Design review of a minibinder against an Ornithinimicrobium DUF4760 domain-containing protein

Starting design: DLEERKRRRIRRIFRIARRAMSRLPPADDESYEAIERIAARYIRRIADADDEDDMDRIQRELIEALEEVLR

Target protein: MVLGMLLTMEWIDGVLTFVNLGLAGLVGYVASGRRARQSEARAARSAAVTELRVALRALRDVARRWGRSPGVLDEDVRAAVTEWDQVLELHRHRLPHEMSAALRSVRSAAGEVFGISVLAYVLPQFEEAPLVERDETWQDLLVEYVGYVLAHLGRWGDGDHRAGSDVLDFDRWRQRRSAACGEAS

Structure prediction before any mutation:
Amino acid sequence: MVLGMLLTMEWIDGVLTFVNLGLAGLVGYVASGRRARQSEARAARSAAVTELRVALRALRDVARRWGRSPGVLDEDVRAAVTEWDQVLELHRHRLPHEMSAALRSVRSAAGEVFGISVLAYVLPQFEEAPLVERDETWQDLLVEYVGYVLAHLGRWGDGDHRAGSDVLDFDRWRQRRSAACGEAS
Amino acid sequence: DLEERKRRRIRRIFRIARRAMSRLPPADDESYEAIERIAARYIRRIADADDEDDMDRIQRELIEALEEVLR
Repeated sequence: MVLGMLLTMEWIDGVLTFVNLGLAGLVGYVASGRRARQSEARAARSAAVTELRVALRALRDVARRWGRSPGVLDEDVRAAVTEWDQVLELHRHRLPHEMSAALRSVRSAAGEVFGISVLAYVLPQFEEAPLVERDETWQDLLVEYVGYVLAHLGRWGDGDHRAGSDVLDFDRWRQRRSAACGEAS
Repeated sequence: DLEERKRRRIRRIFRIARRAMSRLPPADDESYEAIERIAARYIRRIADADDEDDMDRIQRELIEALEEVLR
């Protein structure tokens, strides 16, 4: 509790910036819940899909290039995961339960693939810790899974209701993927 | 090196917690949040551990706490 209060005080200078960004995002969304309830819900879902996809594409880009491109720094990875986490928390209540679970699994998979410092809000003392030794297999699995989730988000956003309910979380997706690879061998 | 071993253990905790979450019905938001909270607590305990034996004990306690949520 005390540490959270201290962090809150340091957040005050940043809150004005965040409030301005929040206000900018809400400017085109002034309607009350009265007449525009249906249009409001549709707009909120469309915004959630758009923001989640932008954050996931950014995460996939840095995840793919990390350790393979000299322009990708560890801090770029941390920033992409942090942005992903913030966008996920903002929007996950607007999603089908299966989609929400899948998106949560991206967060925890990133923690395993890159290490603790990508989730610094959980353990601020590791904010400066280096990322873990790169494992190309896990890096590629994360990249592939994010692509899988992106496709389902896109289809769900376009009106394919099944895409929101038949999406698998990371571990179930890996199990299915592993079974398919074993059959192909 | 103890710091490197701590980082590896914390990575393992992410995997253990994620697999526990995968066993939950998707609609069970309370259990998901409980697992996240438990994982964060035990990651912090690993960060503060003194040696491998402490880390082994902490990991066993984590598994027990997660099994309680999953029952």

The starting design was a 71-residue minibinder that met this DUF4760 protein with two helices and their connecting loop. Helix 1 set Ile10 and Phe14 against a nonpolar patch around target Ile116, and Arg15 and Arg18 against target Glu112. The loop rested on target His97 and Glu98. Helix 2 paired acidic side chains with target Arg92, Arg104 and Arg107, then reached Leu123 and Phe126.

All structures and binding outcomes here were computational predictions, and none was measured. Each mutant was made from, and compared with, the best design so far, called the template.

1. Changing arginine 7 to aspartate in helix 1 made predicted binding much stronger. Arg7 had only grazed target Pro130, whereas Asp7 hydrogen-bonded to the backbone of target Ile116 and packed against Ile116 and Val132. A short carboxylate can accept a bond from a backbone amide, which may have outweighed its closeness to the target's acidic Glu133. The pose also shifted, moving binder Ile10 from target Ile116 to Leu119. This mutant became the template.

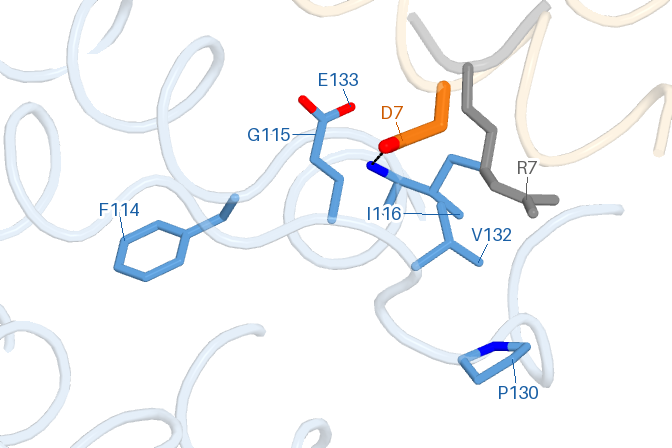
Arginine 7 to aspartate near target Ile116, Pro130, Val132 and Glu133, with the old side chain gray, the new one orange and target residues blue. The close-ups each come from a single predicted structure, whose polar contacts are dashed; the text counts only contacts that most of the models share.

2. Combining arginine 11 to asparagine, arginine 18 to glutamate and arginine 19 to lysine, all in helix 1, scored far below the template. The binder adopted a different pose. Asn11 kept contact with target Glu112 but lost Val113, Gly115 and Glu133. Glu18 gave up salt bridges to target Glu112 and Asp171 and paired with Arg107, while Lys19 paired with target Asp169. Reversing a charge between acidic residues was a plausible cause, though no mutation was isolated.

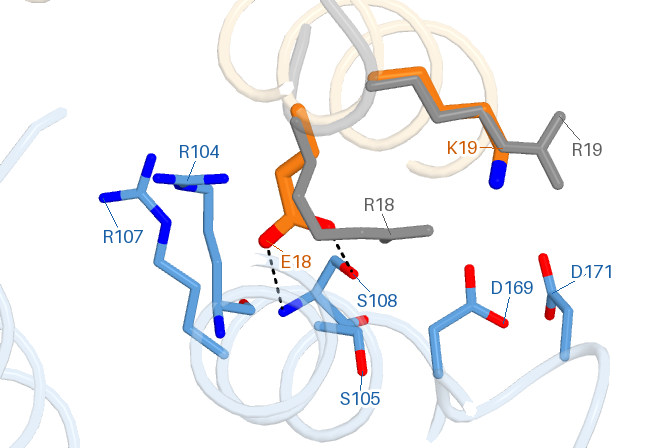
Arginine 18 to glutamate and arginine 19 to lysine, overlaid on the mutant's pose near target Arg104, Arg107, Ser108, Asp169 and Asp171.

3. With proline 26 changed to threonine, predicted binding was much weaker. Pro26, in the loop, had packed against target His97 and Glu98, but Thr26 made no lasting contact. The proline ring probably supplied both a packing surface and a rigid backbone that positioned the loop.

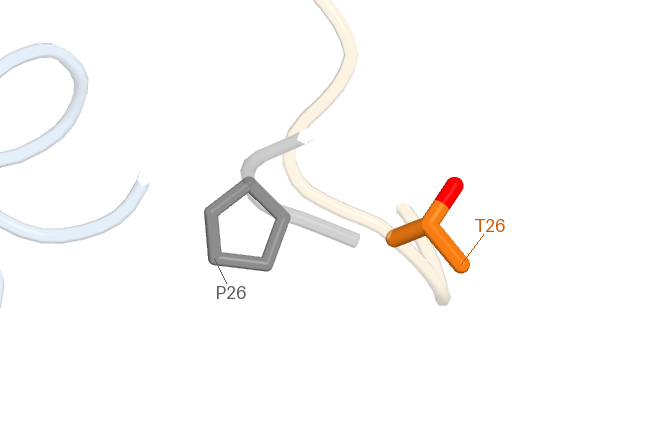
Proline 26 to threonine, overlaid on the mutant's pose, with no target residue near enough to draw.

4. Shortening glutamate 36 to aspartate in helix 2 scored far below the template. Glu36 had bridged target Arg104 and Arg107, despite lying near Glu89, while Asp36 held only Arg107. The charge was unchanged, so glutamate's extra reach seemed to matter.

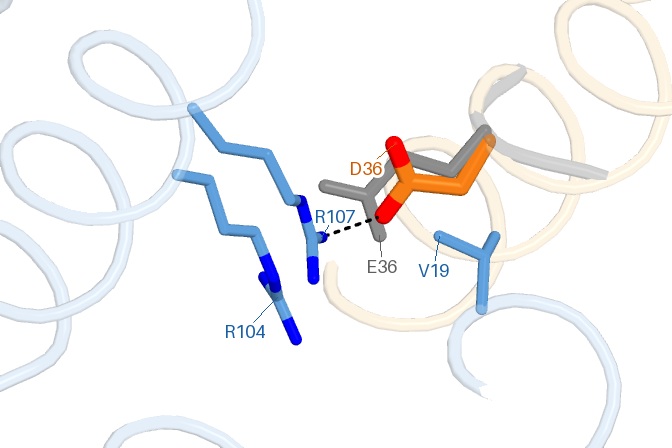
Glutamate 36 to aspartate, overlaid on the mutant's pose near target Val19, Arg104 and Arg107.

5. A mutant carrying glutamate 3 to proline, arginine 18 to lysine and glutamate 33 to proline had much weaker predicted binding. It could not be placed reliably on the target. Glu3 had been peripheral, but Arg18 had packed against target Phe170 and bridged Glu112 and Asp171, and Glu33 had paired with target Arg92. Prolines could have disrupted either helix, and lysine lacks arginine's broad hydrogen-bonding head, but these effects could not be separated.

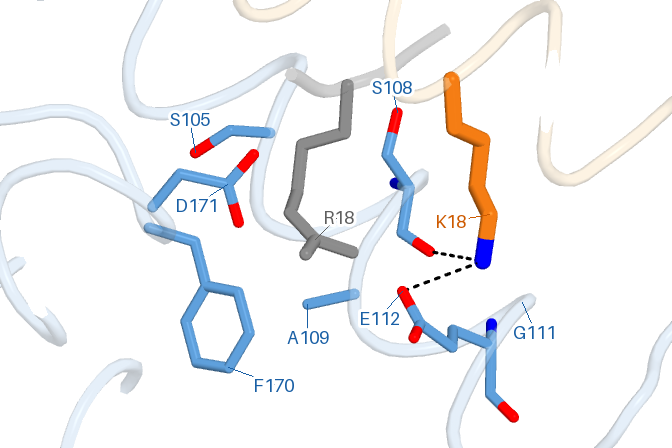
Arginine 18 to lysine near target Ser108, Glu112, Phe170 and Asp171.

6. Replacing proline 26 with arginine also scored far below the template. No dependable binding mode emerged to replace the loop's packing on target His97 and Glu98. Arginine might have paired with that glutamate, but the result, like threonine's, suggested a need for proline's shape or stiffness.

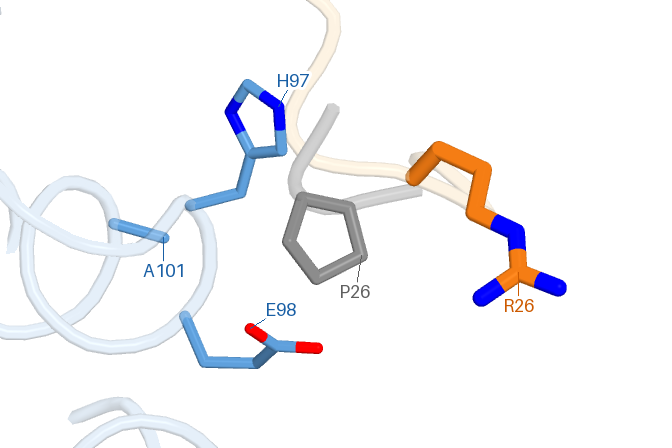
Proline 26 to arginine, overlaid on the template's pose near target His97, Glu98 and Ala101.

7. Predicted binding fell sharply when arginine 11 was changed to serine. The binder's placement became uncertain. Arg11 had lain along target Glu112 and Gly115 and hydrogen-bonded to the backbones of Val113 and Glu133. Serine was probably too short to span this site, and it brought no positive charge to an acidic neighborhood.

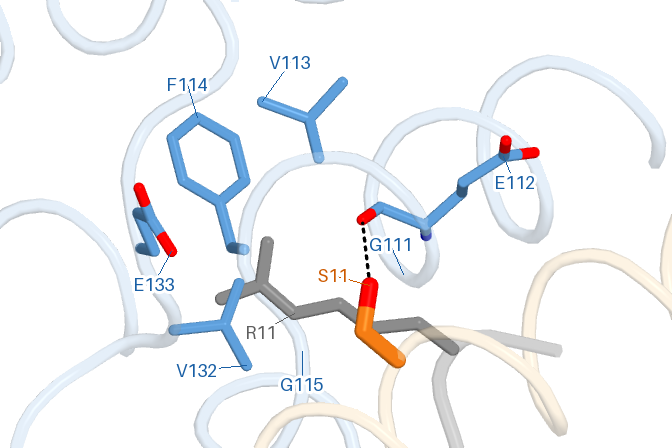
Arginine 11 to serine near target Glu112, Val113, Gly115 and Glu133.

8. The mutation of tyrosine 32 to lysine in helix 2 scored far below the template. Tyr32 had packed against target Ala101 and Arg104, and the mutant had no convincing pose. Exchanging a flat ring for a flexible, positive chain likely removed that packing and risked repelling the target arginine.

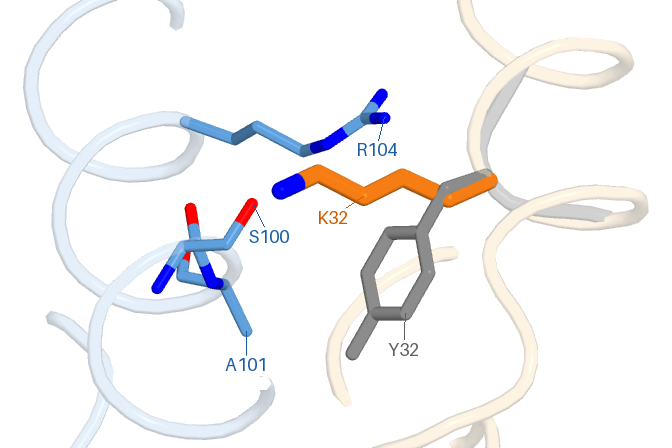
Tyrosine 32 to lysine, overlaid on the template's pose near target Ser100, Ala101 and Arg104.

9. Lengthening aspartate 29 to glutamate in helix 2 scored above the template. In the template, Asp29 had only brushed target Arg104, whereas Glu29 hydrogen-bonded to target His97. The added methylene apparently brought the carboxylate within reach of a new partner. Binder Asp7 lost its packing on target Val132, but Glu29 was carried forward in the new template.

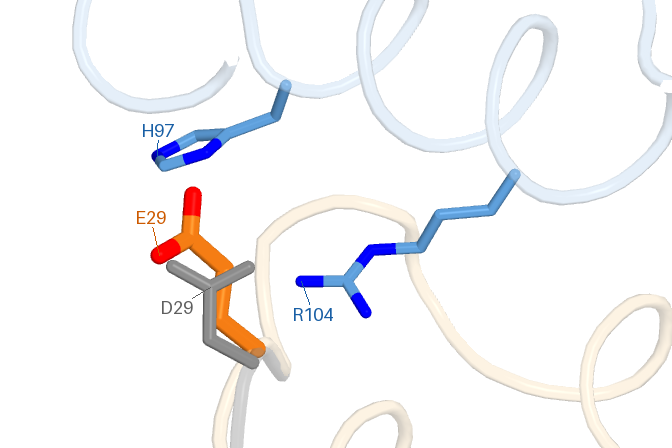
Aspartate 29 to glutamate near target His97 and Arg104.

10. Changing methionine 21 to glutamine in helix 1 gave weaker predicted binding. Both side chains made only glancing contact with target Ser108, and binder Arg19 even gained a salt bridge to target Asp171. The contacts did not explain the decline.

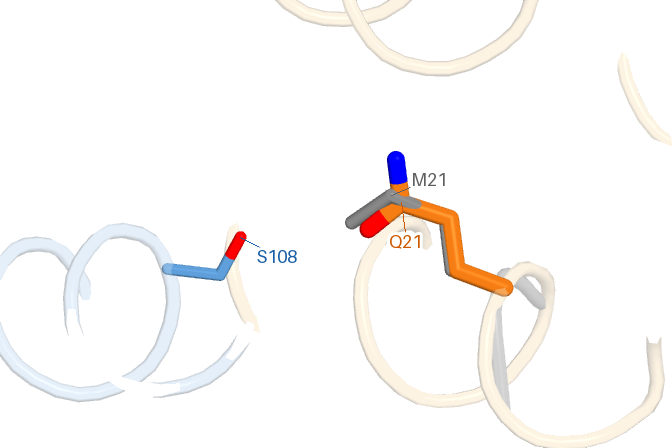
Methionine 21 to glutamine near target Ser108.

11. With serine 22 changed to isoleucine, the design scored far below the template. Its position on the target was unresolved. Ser22, late in helix 1, had hydrogen-bonded to target Asp169, packed against Asp171 and bonded through its backbone to Arg172. Isoleucine has no hydroxyl, and its branched, nonpolar bulk probably suited this tight polar site poorly.

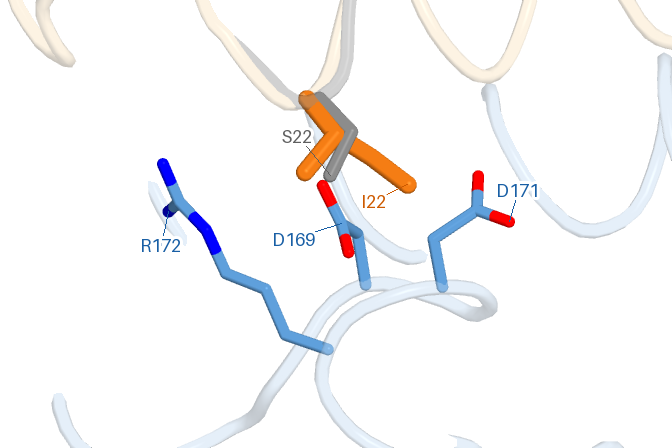
Serine 22 to isoleucine, overlaid on the template's pose near target Asp169, Asp171 and Arg172.

12. Substituting phenylalanine 14 to valine in helix 1 left predicted binding much weaker. No trustworthy pose was found. Phe14 had covered target Gly111, Glu112 and Leu119. Glycine leaves room for a ring to lie close to the target helix, and valine, though nonpolar, was probably too small to fill it.

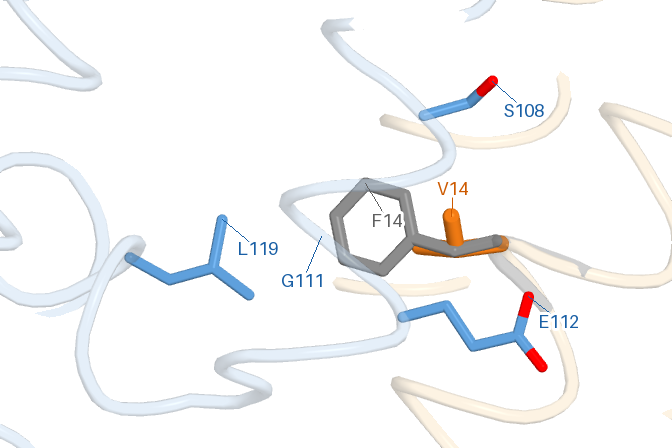
Phenylalanine 14 to valine, overlaid on the template's pose near target Ser108, Gly111, Glu112 and Leu119.

13. Together, arginine 15 to glutamine, arginine 19 to tyrosine and serine 22 to leucine scored far below the template. The modelled complex was unreliable. The mutations removed Arg15's salt bridge to target Glu112 and Ser22's hydroxyl beside target Asp169, while Arg19 had only sat near the like charge of target Arg174. The outcome fitted the earlier isoleucine result at position 22, but leucine could not be singled out.

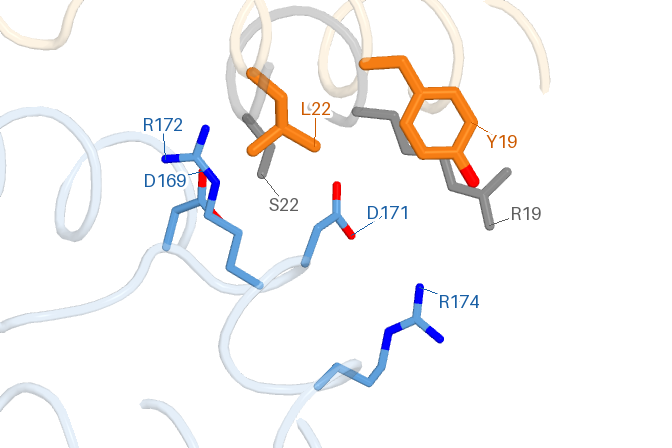
Serine 22 to leucine and arginine 19 to tyrosine near target Asp169, Asp171, Arg172 and Arg174.

14. Predicted binding was much weaker with phenylalanine 14 changed to threonine. Again the binder had no well-defined placement. Threonine resembles valine in size and branching but is polar, so both results pointed to the loss of the large ring over target Gly111, Glu112 and Leu119.

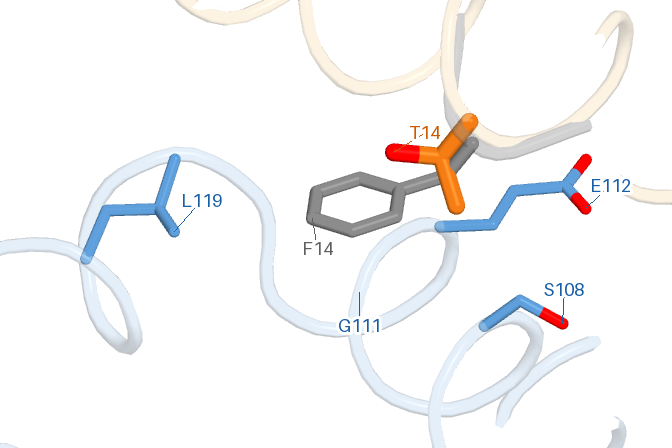
Phenylalanine 14 to threonine, overlaid on the template's pose near target Ser108, Gly111, Glu112 and Leu119.

15. Changing aspartate 7 to phenylalanine scored far below the template. Phe7 packed against target Phe126, Ala129 and Val132 but lost the hydrogen bond to the Ile116 backbone. Binder Arg11 also left target Gly115, and binder Phe14 traded target Leu119 for Val118. The new nonpolar contacts apparently could not replace a short polar anchor that helped seat helix 1.

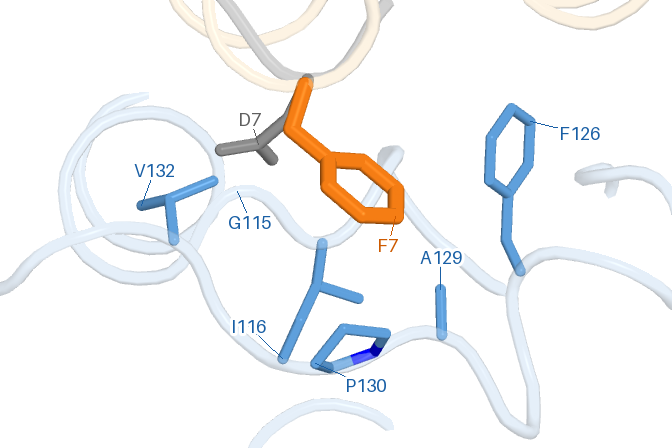
Aspartate 7 to phenylalanine near target Ile116, Phe126, Ala129 and Val132.

16. The combination of glutamate 4 to arginine, arginine 11 to lysine and glutamate 33 to aspartate gave stronger predicted binding. Arg4 packed against target Val132, as Glu4 had. Lys11 kept the packing on target Glu112 and Gly115 and the hydrogen bond to the Glu133 backbone, but lost those to Glu112 and Val113. Asp33 retained the salt bridge to target Arg92 and added one to Arg104. Elsewhere, binder Asp7 regained target Val132 and binder Arg8 paired with target Glu133. Better charge matching may have helped, though no single mutation could be credited. All three were kept.

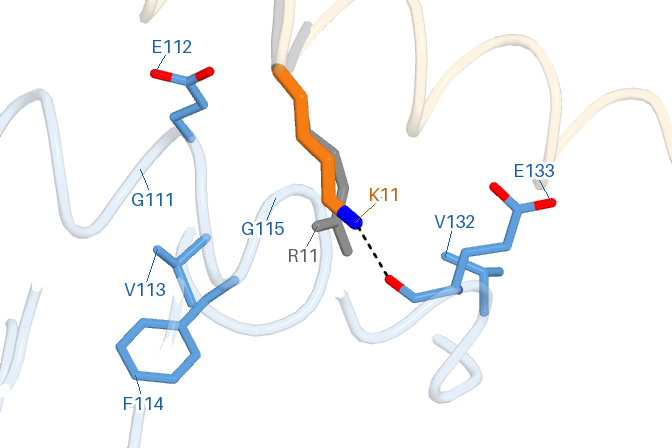
Arginine 11 to lysine near target Glu112, Val113, Gly115 and Glu133.

Mutant 16 was the best design overall. It differed from the start at Arg4, Asp7, Lys11, Glu29 and Asp33, and had a confidently modelled interface with much stronger predicted binding.

Final design: DLERRKDRRIKRIFRIARRAMSRLPPADEESYDAIERIAARYIRRIADADDEDDMDRIQRELIEALEEVLR

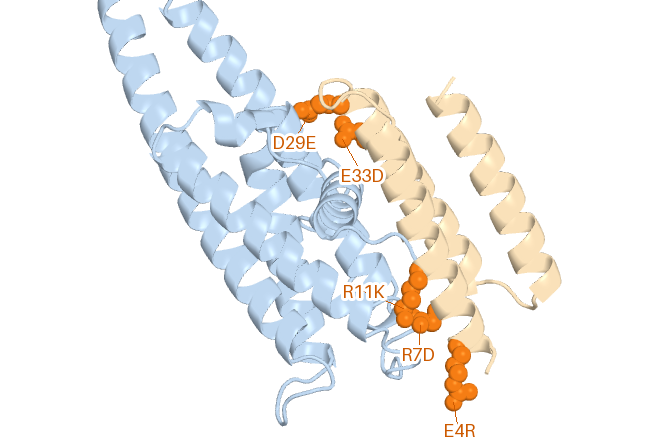
The final complex, with the target pale blue, the binder pale orange and side chains that differ from the start as orange spheres.

On helix 1, the predictions favored aspartate at position 7 against the target's Ile116 backbone, a long positive side chain at 11, and a large aromatic ring at 14 over target Gly111 and Leu119. A small hydroxyl suited position 22 beside target Asp169, and methionine was preferred to glutamine at 21. Arg15 and Arg18 complemented the target's acidic patch, although they were only changed alongside other mutations.

In the loop and helix 2, the predictions favored proline at 26, tyrosine at 32, and acidic residues facing target Arg92, His97, Arg104 and Arg107. Length mattered, with glutamate preferred at 29 and 36, while aspartate was accommodated at 33. They disfavored bulk at 7 or 22, small side chains at 11 or 14, lysine at 32, and the loss of the loop's Pro26.